# Substitutions in a minibinder against Rhizopus hydroxyacylglutathione hydrolase

The target was hydroxyacylglutathione hydrolase from Rhizopus, possibly a single domain of it. Its site comprised several strands, rich in aliphatic and aromatic side chains, and adjoining loops bearing aspartates.

Target sequence: MIVKPVPCLQDNYAYLLLDQASKKAAVVDPVEPDNVFKALESYPDYTLSMILTTHHHYDHAGGNAKLLSKLSVPCYGGSNQVKAVTNVIKANETIRLGNIQIRALATAGHTMDHICYFAQENDDHAVFTGDW

Starting 66-residue minibinder: GRETFIIPFPKFKKANFKKIIKKFLKELPEEKREKYEKLIEKFLEEGPEASDEYYVDGGYIEFFSN

All structures and effects on binding came from computation rather than measurement. Initially, the binder's first strand paired with the target's His125–Thr129 segment, while its first helix lay against target Phe118 and Trp132. Each mutant was made from, and compared with, the best design so far, termed the reference.

## R2T and L28S

R2T with L28S was likely, relative to the reference, detrimental to binding. In the binder's loops, Arg2 had formed a salt bridge with target Asp124, and Leu28 had rested against target His125. The mutant could not be placed reliably, so loss of charge and packing remained only a plausible explanation.

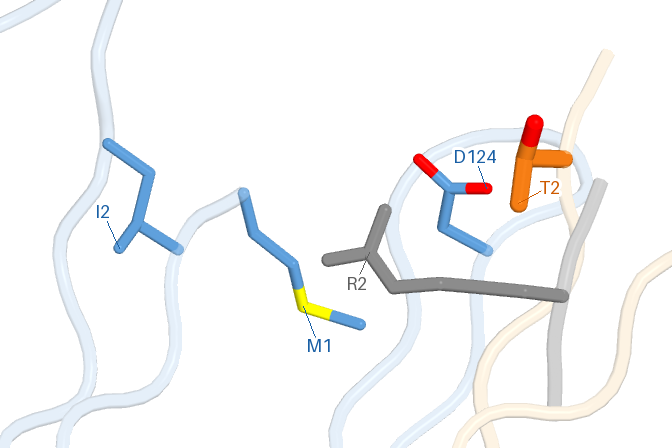
R2T near target Met1, Ile2 and Asp124, with the old side chain gray, the new one orange and target residues blue. Only one of the repeated predictions is pictured each time, with dashes for its possible hydrogen bonds; the text counts only contacts that most of the models share.

## R2I, E27K and G59A

As far as predicted binding went, R2I, E27K and G59A were jointly detrimental. No dependable complex emerged. The substitutions removed the charge of binder Arg2, reversed that of helix residue Glu27, which had paired with target Arg103, and added a methyl where the binder's loop hydrogen-bonded to target Tyr15.

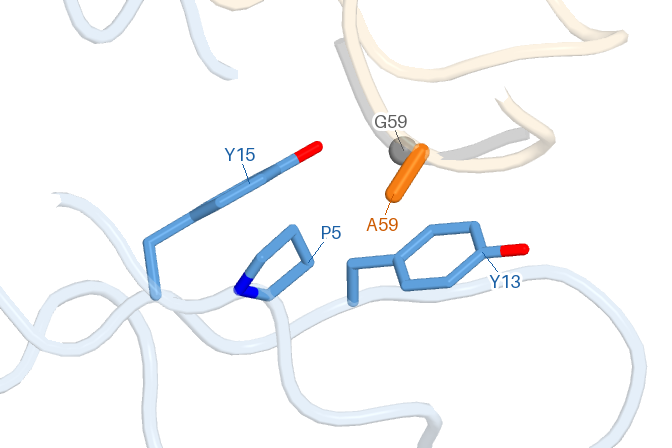
G59A near target Pro5, Tyr13 and Tyr15.

## E3T, F9V and D57E

The mutant carrying E3T, F9V and D57E was expected to bind more tightly, and became the reference. On the first strand, Thr3 packed against target Asp123, whereas Glu3 had hydrogen-bonded to target His125. Binder Val9 and Glu57 grazed target Tyr15 and Pro5, respectively, where their predecessors had lacked stable contacts.

Among other shifts, binder Thr4 gained hydrogen bonds to target Asp124 while Arg2 lost its backbone bond there. The strand seemed to have settled differently, although no single substitution could be credited.

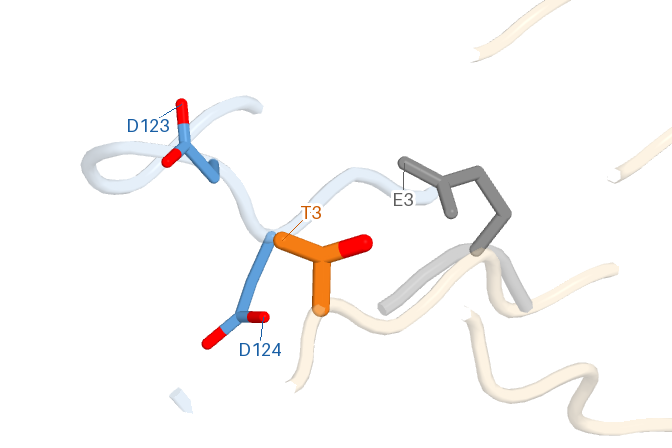
E3T near target Asp123 and Asp124, with the old binder superimposed on the new pose.

## R2W and L28F

R2W with L28F was likely to be highly detrimental to binding. Binder Arg2 had by now only brushed target Asp124, while Leu28 still met target His125. The aromatic rings may have been too bulky, but no reliable pose was available to show this.

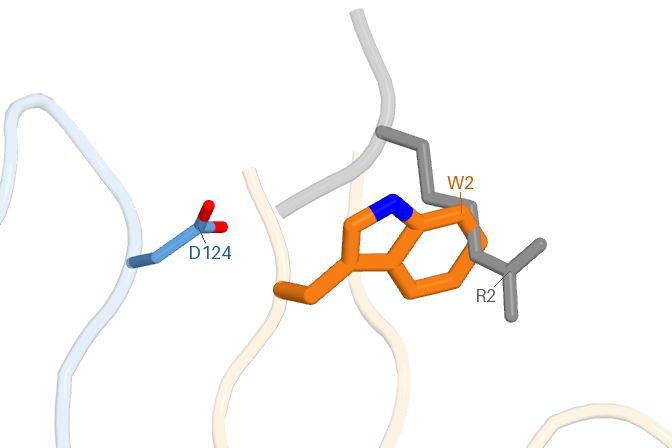
R2W near target Asp124, with the mutant superimposed on the earlier pose.

## P8V and P10Y

For modelled binding, P8V with P10Y was strongly detrimental. Pro8, on the binder's first strand, had contacted target Tyr15 and Phe128, and Pro10, in the following loop, target Tyr13. The mutant's placement was uncertain; bulkier residues perhaps fitted this aromatic surface poorly or altered the loop's shape.

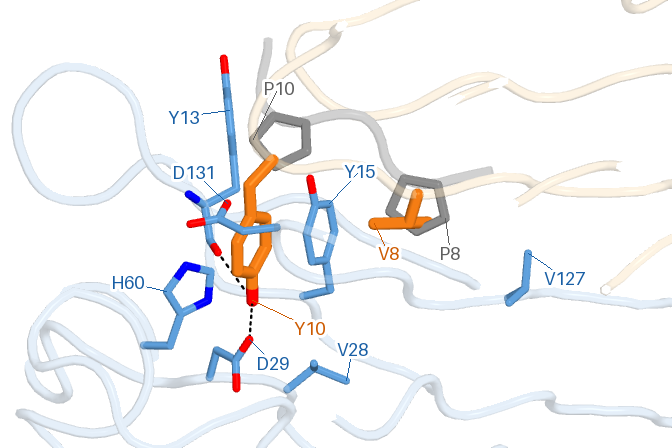
P10Y and P8V amid target residues including Tyr13, Tyr15 and Val127.

## K11R, K23I and Y60W

The K11R, K23I and Y60W mutant was expected to bind more weakly than the reference. Binder Lys11 had touched target Asp11, helical Lys23 had lain against target Trp132, and third-strand Tyr60 had covered target Val3 and Pro5. Without a trustworthy complex, the contacts could not explain the decline.

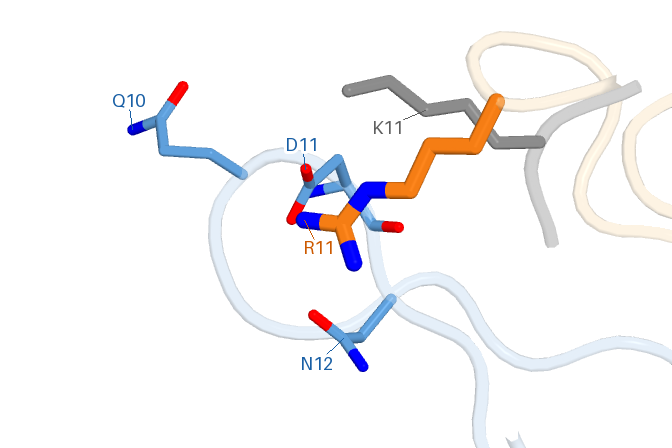
K11R near target Gln10, Asp11 and Asn12, with the mutant superimposed on the earlier pose.

## F24Y

F24Y was likely, relative to the reference, very detrimental to binding. From the first helix, Phe24 had nestled among target Leu105, Cys116, Val127 and Trp132. Although the mutant had no reliable pose, the result suggested that this nonpolar patch disfavored an added hydroxyl, which is costly to bury without a partner.

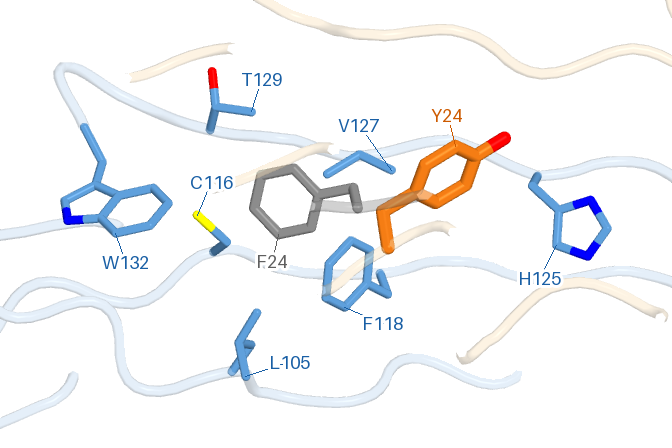
F24Y amid target residues including Leu105, Cys116, Val127 and Trp132.

## F5A, E27Y and L28A

In terms of predicted binding, F5A, E27Y and L28A together were severely detrimental. The alanines truncated binder Phe5, which had met target His125 and Val127, and Leu28, which had also met that histidine. Tyr27 lacked the charge to pair with target Arg103. Any of these losses could have mattered, and no convincing complex was obtained.

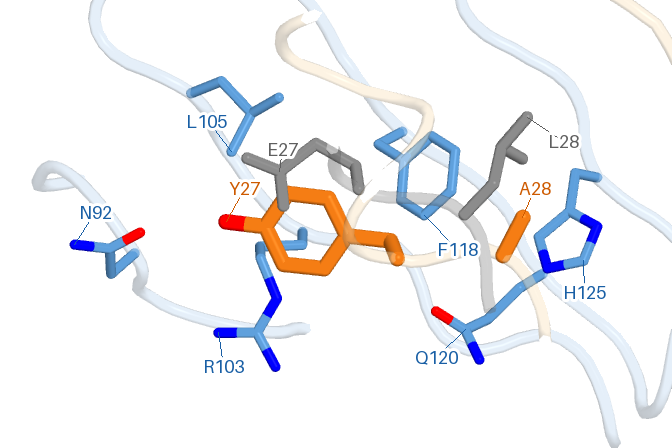
E27Y and L28A near target residues including Arg103, Phe118 and His125.

## K23Y and G58K

The K23Y and G58K mutant was expected to bind more tightly, and both substitutions were carried forward. Binder Tyr23 kept the contact with target Trp132, now through an aromatic side chain. Loop residue Gly58 had only skimmed target Pro5 and Tyr13, whereas Lys58 packed against that tyrosine and formed a salt bridge with target Asp11. Either change could have supplied the gain.

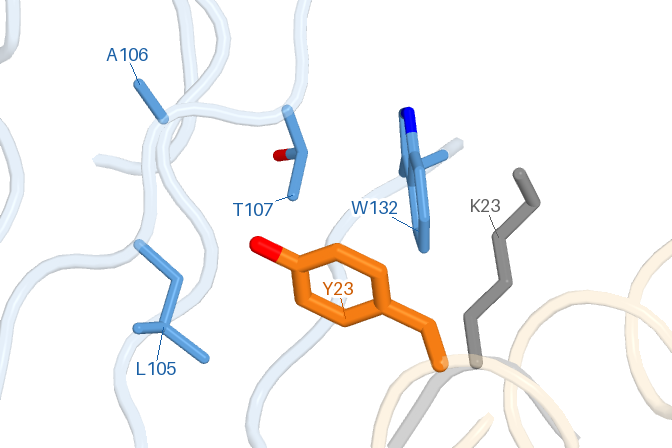
K23Y near target Leu105, Ala106, Thr107 and Trp132.

## K58Y

K58Y was likely to be strongly detrimental to binding. It removed the binder lysine that had engaged target Asp11 and Tyr13, and left the binding mode unresolved. A flexible cation apparently suited this position better than a neutral ring.

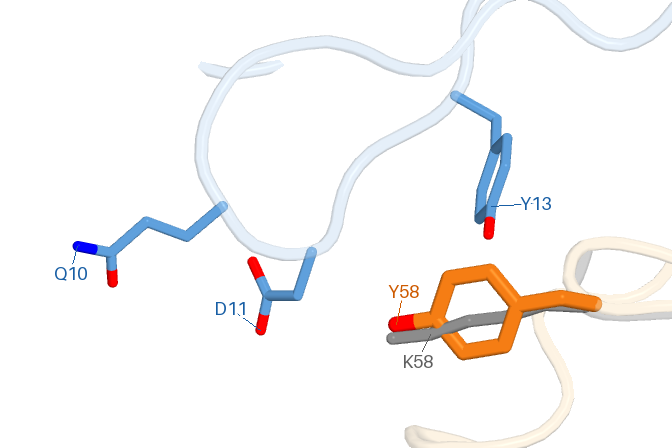
K58Y near target Gln10, Asp11 and Tyr13.

## K11R, E27Y and L28M

As far as computed binding went, K11R, E27Y and L28M were detrimental. Binder Arg11 kept the lysine's salt bridge to target Asp59, added others to Asp11 and Asp131, and hydrogen-bonded to Asn12. Binder Met28 reached target Phe118 as well as His125. Binder Tyr27, however, exchanged the salt bridge to target Arg103 for packing, a loss that may have outweighed the additions.

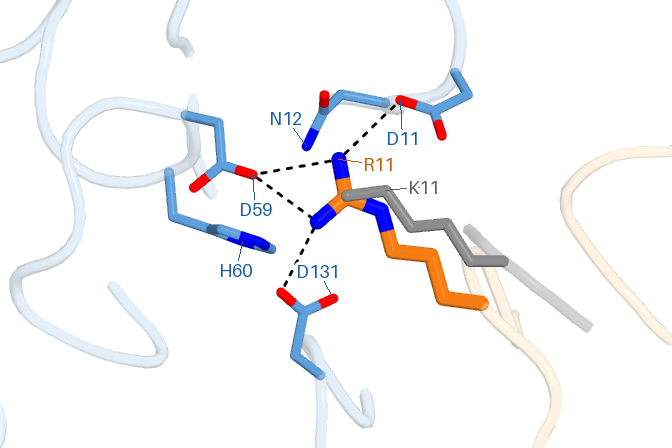
K11R near target Asp11, Asn12, Asp59, His60 and Asp131.

## P8A

The P8A mutant was expected to bind far more tightly, and became the reference. Binder Ala8 retained proline's packing against target Tyr15 and Phe128 and gained backbone hydrogen bonds with target Val127 and Thr129. Proline lacks an amide hydrogen, so alanine probably allowed the strand pairing to extend. Valine also has that hydrogen, but its branching, or the accompanying P10Y, may have cancelled the advantage earlier.

Elsewhere, binder Asn16 gained a hydrogen bond to the backbone of target Trp132, and binder Glu27 reached target Leu105.

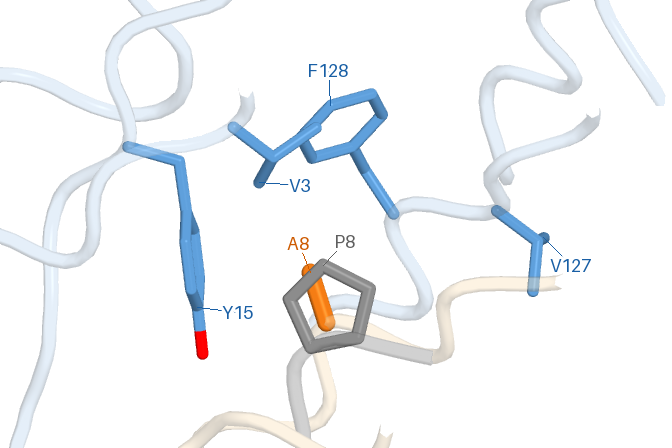
P8A near target Val3, Tyr15, Val127 and Phe128.

## N16D and K32E

N16D with K32E was likely, relative to the reference, highly detrimental to binding. Binder Asn16 had bonded to the backbone of target Trp132, and second-helix Lys32 had touched target Asp123; neither replacement held a stable contact. Plausibly, aspartate could not donate the hydrogen bond, and glutamate was repelled by the acidic loop.

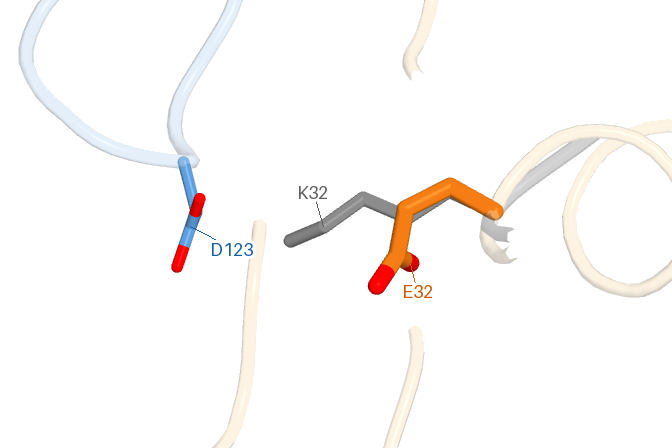
K32E near target Asp123.

## F24Y in the Ala8 background

For predicted binding, F24Y was again detrimental, though less severely. Binder Tyr24 kept contacts with target Cys116, Val127, Thr129 and Trp132 but lost Leu105, consistent with the hydroxyl disturbing the ring's fit. A new contact between binder Val9 and target Thr129 evidently did not compensate.

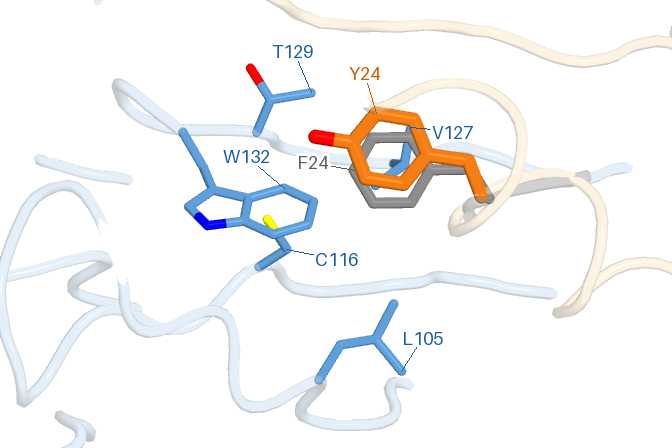
F24Y near target Leu105, Cys116, Val127, Thr129 and Trp132.

## T3S and T4S

The T3S and T4S mutant was expected to bind about as tightly as the reference, which was retained. The binder's serines preserved the packing against target Asp123 and the hydrogen bonds to Asp124 and His125, suggesting that the threonine methyl groups were dispensable.

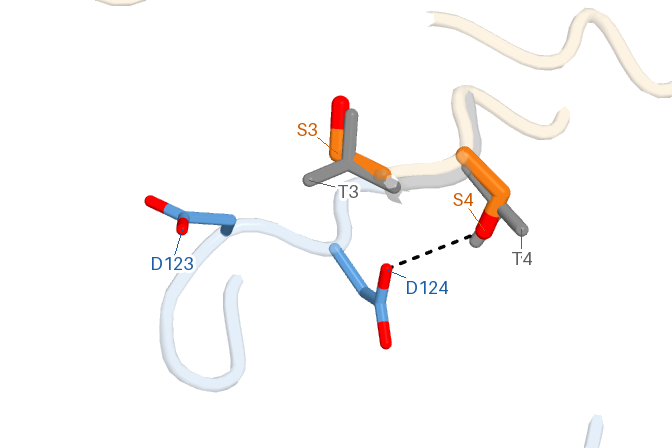
T4S and T3S near target Asp123 and Asp124.

## K11E and N16K

K11E with N16K was likely neutral for binding, and was not adopted. Binder Glu11 lost the lysine's contacts with target Asn12 and Asp59. Binder Lys16 kept the bond to the backbone of target Trp132, packed against that residue and also bonded to the backbone of Asp131. The changes may have offset each other.

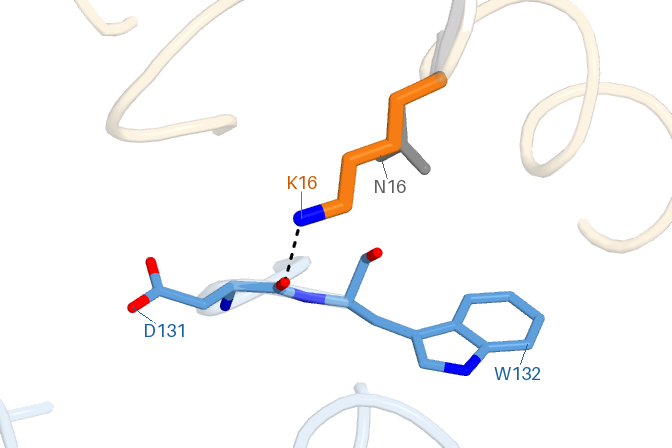
N16K near target Asp131 and Trp132.

## I7K

As far as modelled binding went, I7K was strongly detrimental. Binder Ile7 had packed against target Val127 from within the paired strand. No dependable pose was found, but replacing a strand-favoring hydrophobic residue with a charged one probably disrupted this region.

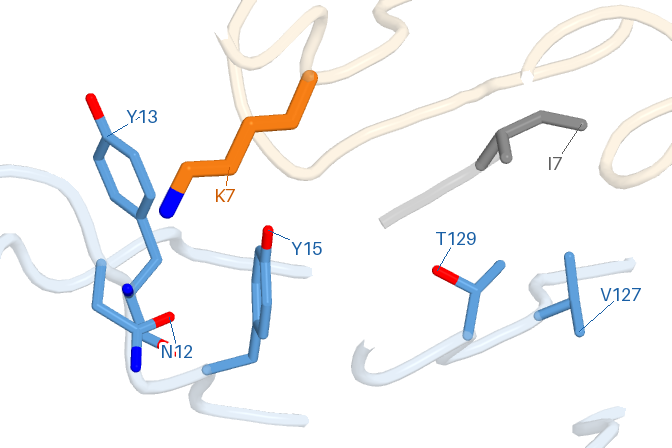
I7K near target residues including Tyr15, Val127 and Thr129, with the mutant superimposed on the earlier pose.

## The design carrying E3T, P8A, F9V, K23Y, D57E and G58K

The best design was the reference established by P8A, predicted to bind far better than the starting minibinder through a confidently modelled interface.

Final sequence: GRTTFIIAVPKFKKANFKKIIKYFLKELPEEKREKYEKLIEKFLEEGPEASDEYYVEKGYIEFFSN

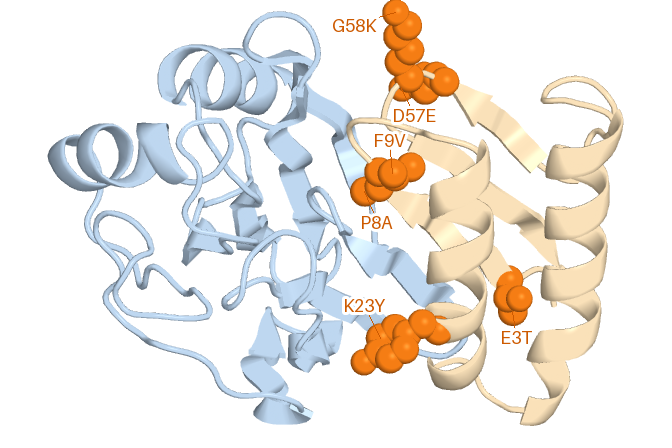
The final complex, with the target pale blue, the binder pale orange and side chains differing from the start as orange spheres.

The predictions favored a binder strand paired along target His125–Thr129, with small hydroxyl-bearing residues at positions 3 and 4, hydrophobic residues at 5 to 7, and alanine at 8, whose backbone could join the pairing. On the binder's first helix, they favored phenylalanine at 24 for the nonpolar patch and, less directly, glutamate at 27 opposite target Arg103, with a hydrogen-bond donor at 16 and tyrosine at 23 beside target Trp132. Lysine suited binder position 58, against target Tyr13, although its salt bridge was absent from the final model.

In the binder, the predictions disfavored proline at 8, lysine at 7, and tyrosine at 24 or 58. They also disfavored combinations that replaced Glu27 or Leu28 or made both 16 and 32 acidic, although those effects were never separated.